Side-chain swaps in a minibinder against a BEN domain-containing protein

The target was a BEN domain-containing protein from the fish group Clupeocephala, possibly a single domain of it. Its binding site was a largely helical surface, rich in arginine, with acidic and nonpolar side chains interspersed.

Target sequence: MEDSPLFSMISSQSESPRTGSHTSSEEDMVSLGNSLVQVPKCLYQRLIGRRMSLFTQELATLVFGRETLAKATLTGKGKKGELKEQLEPEKTNAIIDAVRERFPNTEVAEIRALLRRKCNNESYKASSNSSQS

Starting minibinder, 94 residues: NLFLSEKEIYRILLIELMELVVKKSKKMYKFMEKVVKKKDQELIYEFMDDIYFDLQHNYGVSESFINIFQEEFNYKELYLIIKEVYERLKKENQ

Folding the sequences together gives this model.
């Protein structure tokens, strides 16, 4: 088992330096909490110095992508109860756990509020720009 | 020499901005009334979601300021802000 850089993805180790390992696709990934949810390490590390609110919202962007955030909500219900896609609870929980690891005094309800606001803003941007969706 | 902390300045600003939003919408006023009455953490954050959305997209408040408001005030402090705006508007409505 080699803990050289790319261990988490390729850890079969032996014949490891297989093909393409030198390129930007040598994806070091970080798992969020004890979950199976992974994000690129380089992007995750850019978040480490951010305030809790930015860390949470940008992490949600990495996990879900802007398209999913624009069409989904935490509960599957919109502002006044219209039906919408629900963010996958496993991914939401992974984000909550990751935020609380770094900011232990943050309440779950506060994290959920940040995720709701991120969804609302992405939904607004998608309908305003309309270039695609 | 008067010294207001940054948090006190943000509180005053959020009160004034929230009043602007709610004053123009009977729907928001009714939502605010429900929040004040129930004092429920989830309702407080849902109400604030609507306030922040309107401030950002209809009043041009930057995302940076919205993030500041969200970081500076926990739900208990937001409740007091909401209640203060509600009492102002209730007094105006007679």
């Amino acid at each position: 088992m080699e803990d050289s850089p790319l261990f988490s993805m390729i850890s079969s180790q032996s014949e490891s330096p297989r093909t393409g390992s030198h390129t930007s696709s040598e994806e070091d990934m970080v798992s969020l909490g004890n979950s199976l949810v992974q994000v690129p390490k380089c992007l995750y590390q850019r978040l480490i110095g951010r305030r809790m609110s930015l860390f949470t919202q940008e992490l949600a962007t990495l996990v879900f992508g802007r398209e999913t955030l624009a069409k989904a909500t935490l509960t599957g219900k919109g502002k006044k109860g219209e039906l919408k896609e629900q963010l996958e609870p496993e991914k939401t929980n992974a984000i909550i756990d990751a935020v609380r690891e770094r900011f232990p005094n943050t309440e779950v309800a506060e994290i959920r509020a940040l995720l709701r606001r991120k969804c609302n803003n992405e939904s607004y941007k998608a309908s305003s720009n309309s270039s695609q969706s | 020499n008067l010294f207001l902390s940054e948090k006190e300045i943000y509180r005053i600003l959020l009160i004034e901005l929230m009043e602007l939003v709610v004053k123009k919408s009977k729907k928001m006023y009714k939502f605010m009334e429900k929040v004040v009455k129930k004092k429920d953490q989830e309702l407080i954050y849902e109400f604030m979601d609507d306030i922040y959305f309107d401030l950002q997209h209809n009043y041009g408040v930057s995302e940076s300021f919205i993030n500041i408001f969200q970081e500076e005030f926990n739900y208990k402090e937001l409740y007091l802000i909401i209640k203060e705006v509600y009492e102002r508007l209730k007094k105006e409505n007679q």

The binder initially met the site with two helices. On helix 3, Gln41 and Tyr45 lay against the target's Ala109, Asp49 paired with target Arg116, and Phe53 and His57 rested on target Tyr124. On helix 4, Ile66, Asn67 and Gln70 gathered around target Arg117, while Glu71 engaged target Arg51 and Ser53.

Each trial made one or more swaps in the best binder so far, called the reference. All structures and changes in binding were computed predictions, and none was checked by experiment.

Trial 1. Once Phe53Ile, Gln70Met and Glu71Asn were made, the binder was predicted to grip more loosely than the reference. The old side chains had reached the target's Tyr124, Leu114, Arg117, Arg51 and Ser53, and a neutral asparagine could not preserve the salt bridge to Arg51. The variant had no reliable placement, however, and no single swap could be blamed.

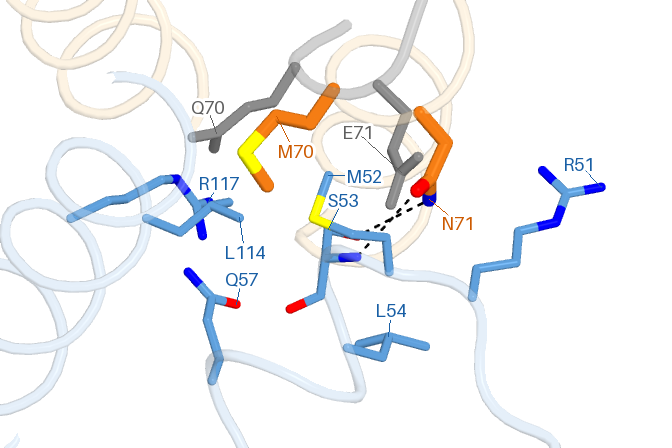
Glu71Asn and Gln70Met near target Arg51, Ser53, Leu114 and Arg117, with old side chains gray, new ones orange and target residues blue. Each close-up shows one of several predicted models, with close polar atoms joined by dashes; the discussion ignores those that don't recur across predictions.

Trial 2. The variant with Asp50Tyr and Tyr52Met was a worse predicted binder than the reference. On helix 3, Asp50 had grazed the target's Lys79 and Tyr52 had leaned on its Arg117. Losing an acid near a lysine, or a ring against an arginine, might have mattered, but the new complex was too uncertain to tell.

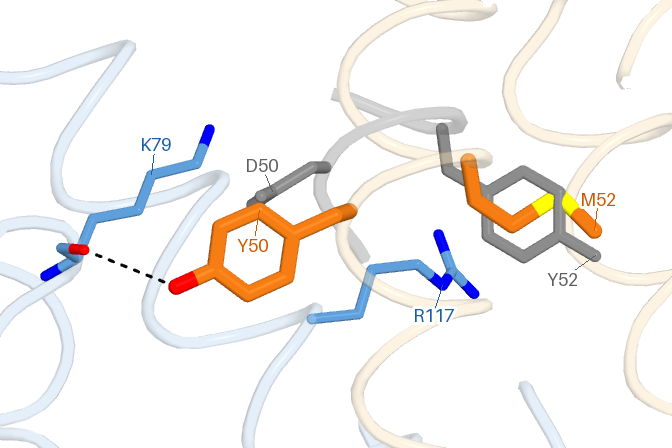
Asp50Tyr and Tyr52Met beside target Lys79 and Arg117.

Trial 3. For Tyr52Gly, Glu63Asp and Glu71Gln, modelled binding suffered. Glycine removed the ring lying on target Arg117 and may have weakened helix 3, while glutamine removed the charge facing target Arg51. Binder Glu63 had made only glancing contact. Without a dependable pose, these effects remained conjecture.

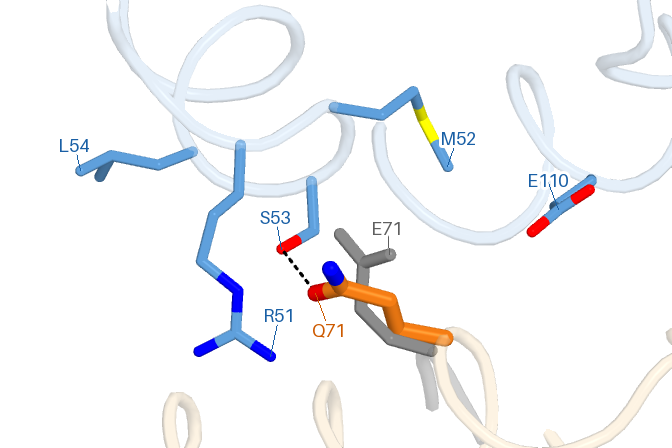
Glu71Gln with target Arg51, Met52, Ser53 and Leu54.

Trial 4. The prediction for Glu63Lys alone was impaired binding. This helix 4 glutamate had only brushed the target's Gln57, Arg117 and Asn121, and the variant could not be placed securely, so direct contacts explained little. A positive charge may have been unwelcome near such a basic surface.

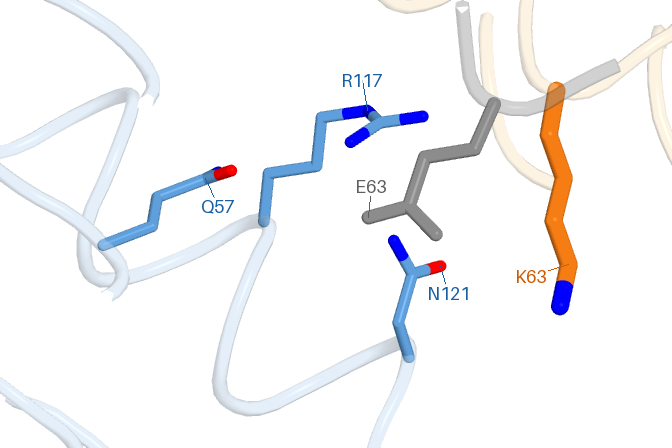
Glu63Lys near target Gln57, Arg117 and Asn121.

Trial 5. With Tyr52Phe and Phe53Ala, the binder's computed hold loosened. The first swap kept the ring that had met target Arg117 but dropped its hydroxyl, and the second removed the ring against target Tyr124. Either loss could have contributed, and no trustworthy structure emerged to distinguish them.

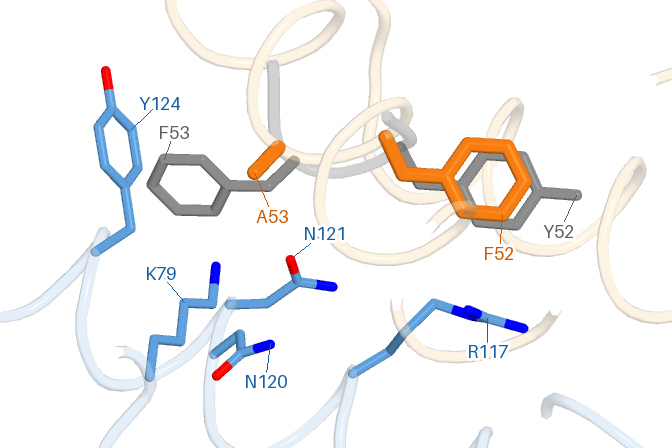
Phe53Ala and Tyr52Phe with target Arg117, Asn121 and Tyr124.

Trial 6. The variant with Glu6Leu and Glu71Asp was expected to bind more tightly, and it became the reference. Binder position 6, on helix 1, had no lasting target contact before or after. Asp71 kept the glutamate's packing, its salt bridge to target Arg51 and its hydrogen bonds to the side chain and backbone of target Ser53. The shorter acid may have seated helix 4 better, but the contacts did not explain the gain, and neither swap was tested alone.

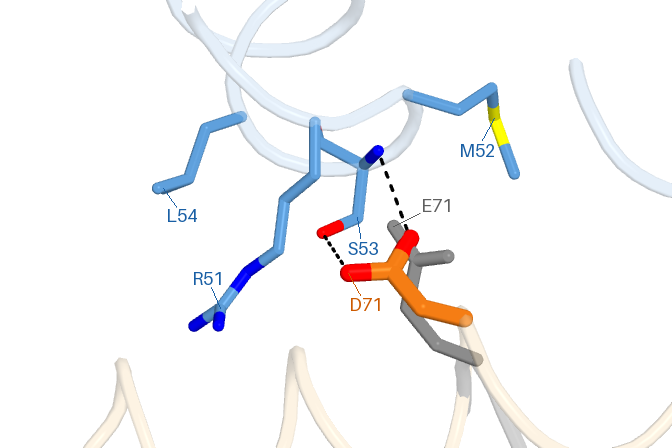
Glu71Asp beside target Arg51 and Ser53.

Trial 7. Once Asn67Gly was made, the modelled grip was looser than the reference's. Asn67, on helix 4, had touched the target's Ser53 and hydrogen-bonded to its Gln57 and Arg117. Glycine offered only a backbone hydrogen bond to Ser53, and binder Asp71 stopped packing against that serine. A new bond from binder Gln56 to target Arg117 apparently could not make up for the missing side chain or a more flexible helix.

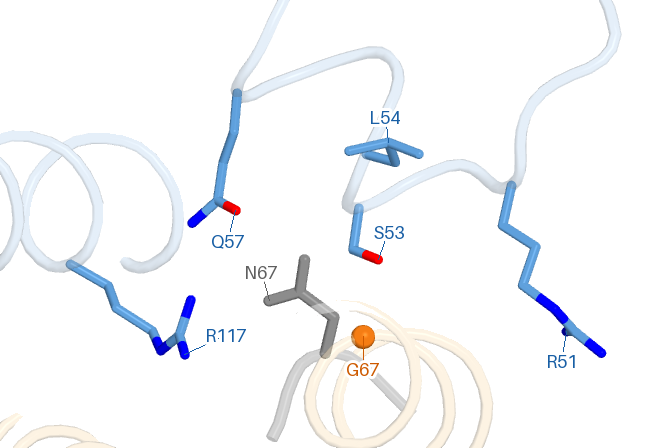
Asn67Gly among target Ser53, Gln57 and Arg117.

Trial 8. The Ser64Thr variant was predicted to be about as good a binder as the reference, and it was not kept. Serine had skimmed target Arg51 from helix 4, and threonine made no persistent contact. A conservative change at the rim seemed to matter little.

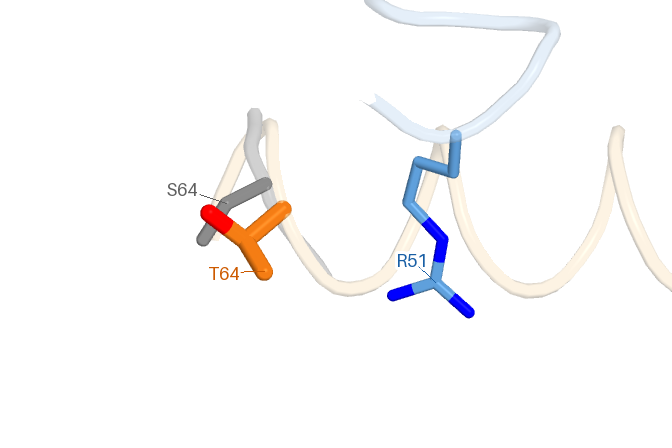
Ser64Thr near target Arg51.

Trial 9. For Asp50Thr, Ile66Phe and Ile68Gln, computed binding suffered. Threonine lost the salt bridge that Asp50 made to target Lys79 in the reference. The bulkier Phe66 scarcely reached target Arg117, where isoleucine had packed, and binder position 68 stayed peripheral. Binder Gln70 also lost its hydrogen bond to Arg117. These losses seemingly outweighed new packing of binder Gln56 and Glu63 against target Tyr124 and Asn121, respectively.

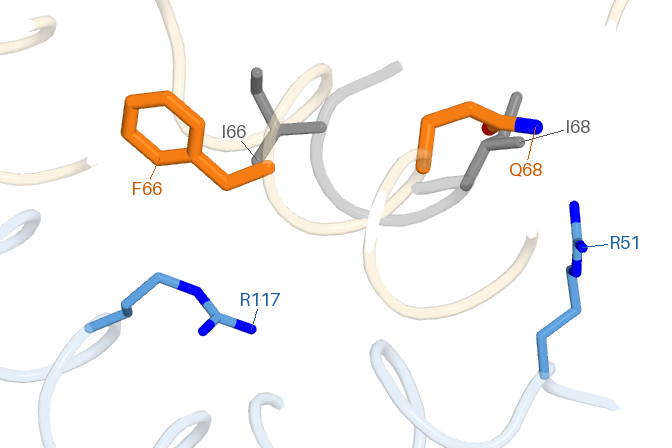
Ile66Phe and Ile68Gln with target Arg51 and Arg117.

Trial 10. The prediction for Asp50Trp, Phe53Tyr and Gln56Leu was severely impaired binding. Along helix 3, a bulky ring replaced the acid paired with target Lys79, the ring against target Tyr124 gained a hydroxyl, and a nonpolar side chain replaced the amide near target Arg117 and Asn121. A greasier face plausibly suited these polar neighbours poorly, though no reliable complex was obtained.

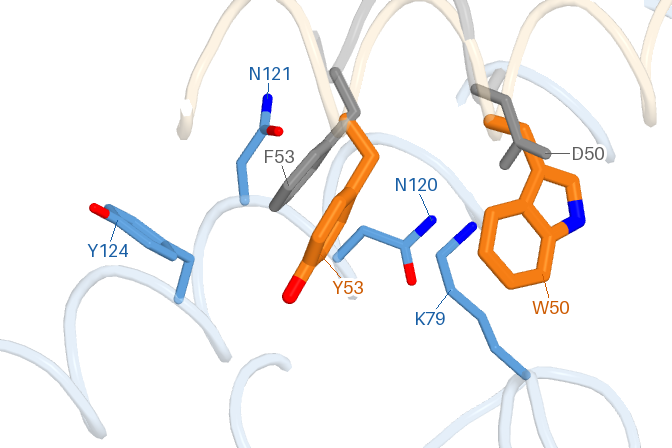
Phe53Tyr and Asp50Trp near target Lys79, Asn121 and Tyr124.

Trial 11. With Asp49Tyr and Tyr75Gln, the predicted hold loosened. Binder position 49 exchanged its salt bridge to target Arg116 for packing against target Arg117, while position 75, on helix 5, nearly lost touch with target Glu107. The binder's Tyr52 and Gln70 stopped packing against Arg117, although its Gln56 gained a hydrogen bond there. The new tyrosine may simply have displaced its neighbours.

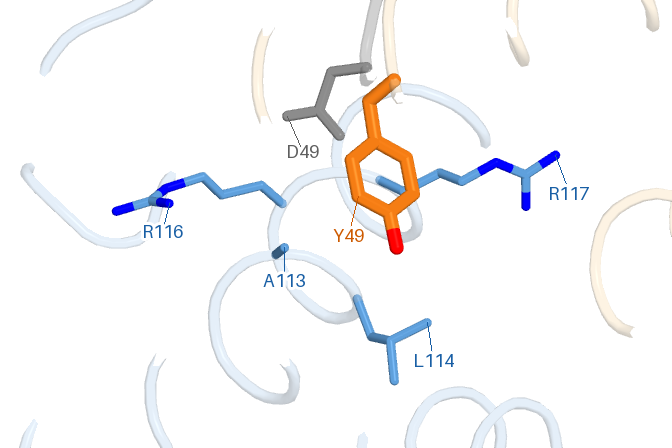
Asp49Tyr beside target Ala113, Arg116 and Arg117.

Trial 12. The Gln70Met variant was expected to bind far more tightly, and it became the reference. Glutamine had lain against the target's Leu114 and Arg117, hydrogen-bonding to the latter. Methionine gave up that bond, kept the packing and also reached target Ala113, while binder Gln56 picked up a hydrogen bond to Arg117. This lone swap earned the credit, probably because a flexible nonpolar chain suited the small hydrophobic patch.

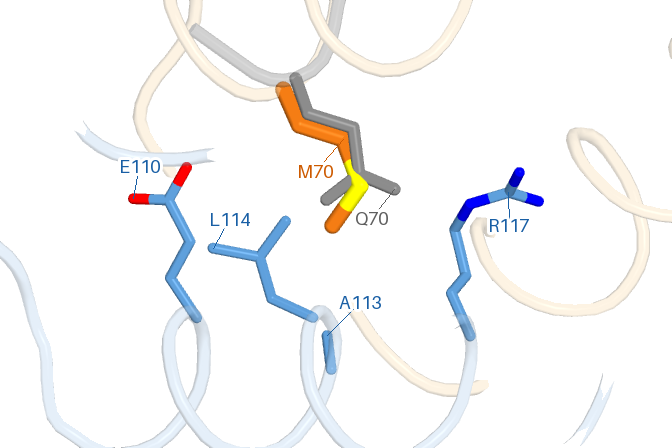
Gln70Met against target Ala113, Leu114 and Arg117.

Trial 13. Once Gln41Tyr, Tyr52Gln and Asp71Gln were made, the binder was predicted to grip far more loosely than the reference. The swaps removed an amide bonded to target Glu107, a ring resting on target Arg117 and the charge paired with target Arg51. The disturbance thus spanned the interface, but with no credible pose its cost could not be apportioned.

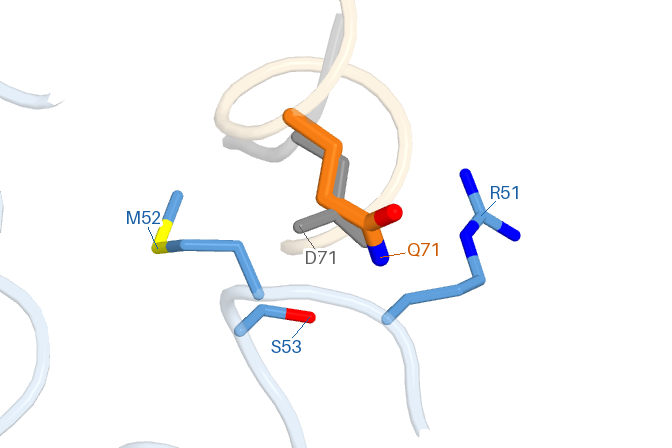
Asp71Gln, overlaid on the earlier design's pose, with target Arg51, Met52 and Ser53.

Trial 14. The variant with His57Pro, Asp71Glu and Tyr75Phe was a much worse predicted binder than the reference. The old residues had contacted the target at Tyr124, at Arg51 and Ser53, and at Glu107, respectively, and the new ones could not be placed with confidence. Proline may have distorted helix 3, though the longer acid or the missing hydroxyl could also have contributed.

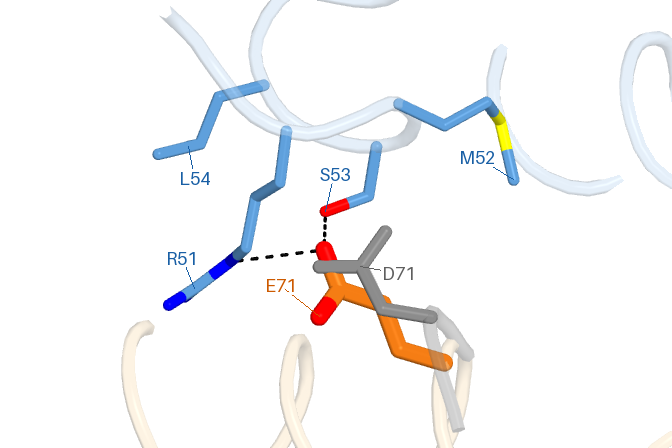
Asp71Glu near target Arg51, Met52, Ser53 and Leu54.

Trial 15. For Asn67Ser and Met70Gln, modelled binding suffered badly. Ser67 found contacts with the target's Arg51, Ser53 and Leu54 but lost the hydrogen bond to its Gln57. Gln70 touched only target Leu114, where methionine had also covered Ala113 and Arg117. Elsewhere, binder Glu72 lost a salt bridge to target Arg51 and binder Glu42 gained one to target Arg116. Reduced nonpolar packing was a likely contributor, given trial 12.

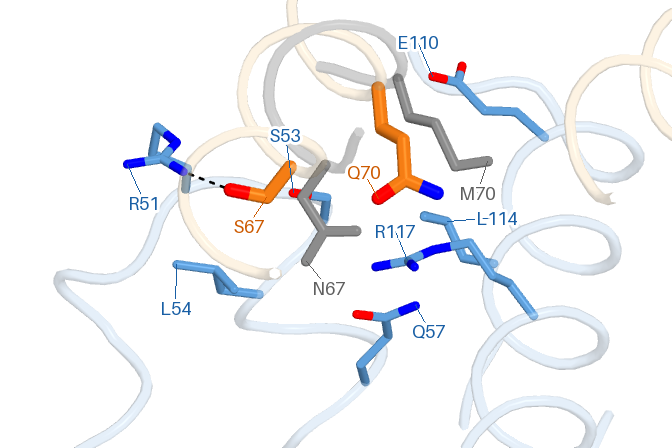
Met70Gln and Asn67Ser among target Arg51, Ser53, Gln57, Leu114 and Arg117.

Trial 16. The prediction for Gln41Lys, Asp49Asn and Tyr75Ser was improved binding, and all three entered the reference. Lys41 formed a salt bridge to target Glu107 in place of a hydrogen bond, and Ser75 bonded to the same glutamate through backbone and side chain, where tyrosine had only packed. Asn49 traded the bridge to target Arg116 for a hydrogen bond to the backbone of target Ala113. Binder Glu42 now settled on the target's Ala109 and paired with its Arg112 and Arg116. Together these gains apparently outweighed losing binder Tyr52's packing on target Arg117 and binder Asn67's bond to target Gln57.

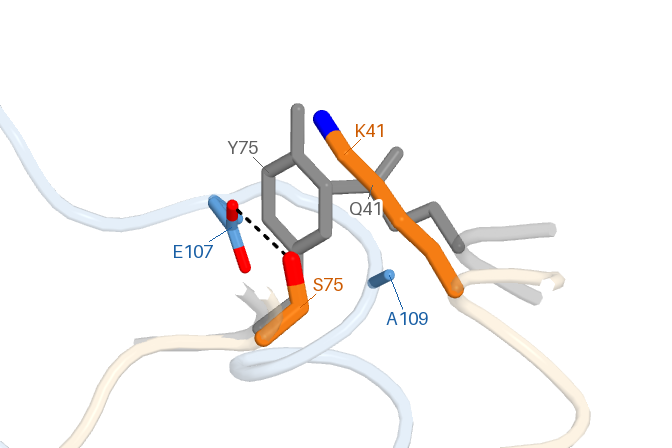
Gln41Lys and Tyr75Ser with target Glu107 and Ala109.

Trial 17. With Glu42Leu and Asp71Glu, the computed hold loosened sharply. Leu42 made no stable contact, forfeiting the bridges to target Arg112 and Arg116. Glu71 kept the aspartate's contacts and even added a bond to the backbone of target Met52, but binder Asn67 and Ser75 lost their backbone hydrogen bonds to target Ser53 and Glu107. Both the missing charge and a shift in seating could have been costly.

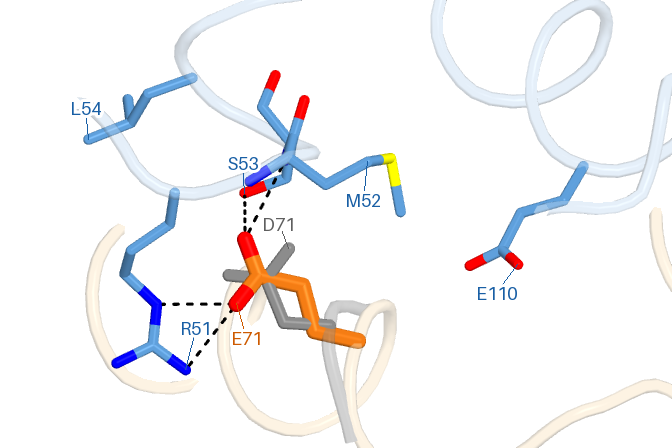
Asp71Glu beside target Arg51, Met52 and Ser53.

Trial 18. The variant with Phe53Glu and Met70Gln was expected to bind about as well as the reference, which stayed in place. Binder position 53 exchanged packing on target Tyr124 for a salt bridge to target Lys79. Met70 packed only against target Leu114 in this reference, and glutamine did the same. Either methionine mattered less here than in trial 12, or the new bridge offset its loss.

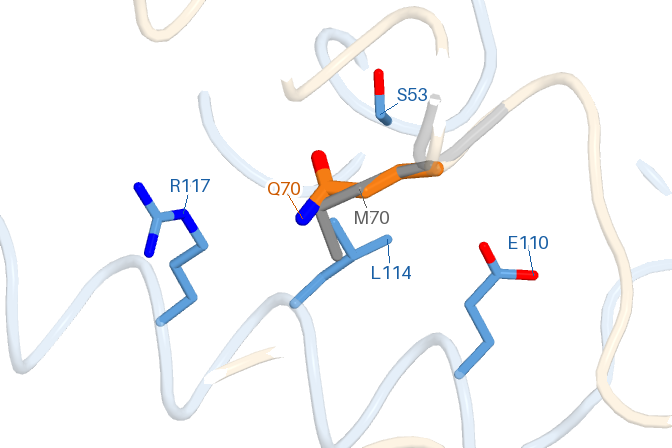
Met70Gln with target Glu110, Leu114 and Arg117.

Trial 19. Once Asp50Asn and Asp71Glu were made, the predicted grip was far looser than the reference's. Neutral Asn50 lost the salt bridge to target Lys79. Glu71 retained its contacts with target Arg51 and Ser53, yet binder Asn67 again lost its backbone bond to that serine. The recurrence suggested that the longer acid nudged helix 4, although its cost could not be separated from that of the lost bridge.

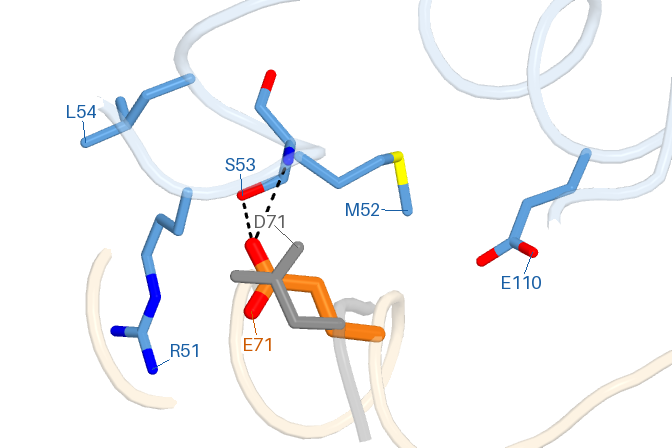
Asp71Glu among target Arg51, Ser53, Leu54 and Glu110.

The best design was the one from trial 16, carrying Glu6Leu, Gln41Lys, Asp49Asn, Gln70Met, Glu71Asp and Tyr75Ser. It was predicted to bind far better than the starting design, with a confidently modelled interface.

Final sequence: NLFLSLKEIYRILLIELMELVVKKSKKMYKFMEKVVKKKDKELIYEFMNDIYFDLQHNYGVSESFINIFMDEFNSKELYLIIKEVYERLKKENQ

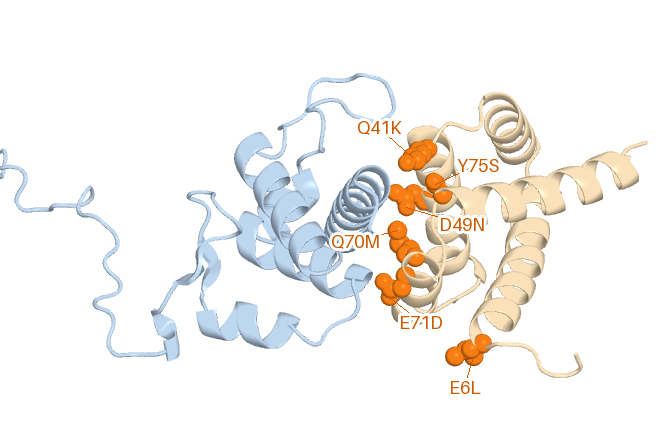
The whole final complex, with the target pale blue, the binder pale orange and side chains that differ from the start as orange spheres.

Overall, the predictions favored binder acids facing the target's basic residues: Glu42 against Arg112 and Arg116, Asp50 against Lys79, and Asp71 against Arg51 and the nearby Ser53. Every variant that replaced one of these acids fared worse, even with glutamate at 71, though each carried other swaps too. Binder Lys41 and Ser75 around target Glu107 were favored as a set with neutral Asn49.

Between these charged contacts, the predictions favored methionine at binder position 70, over target Leu114. It gave the clearest single gain, although glutamine was later tolerated alongside Glu53. Asparagine was preferred at binder position 67, beside target Ser53. The binder's Tyr45, Gln56, Ile66, Phe53 and His57 completed the interface along the target's stretch from Glu107 to Tyr124.

The predictions argued directly against glycine at binder position 67 and lysine at 63. On the weaker evidence of combined swaps, they also discouraged proline in helix 3, replacing Tyr52, and introducing bulky aromatic rings at binder positions 41, 49, 50 or 66.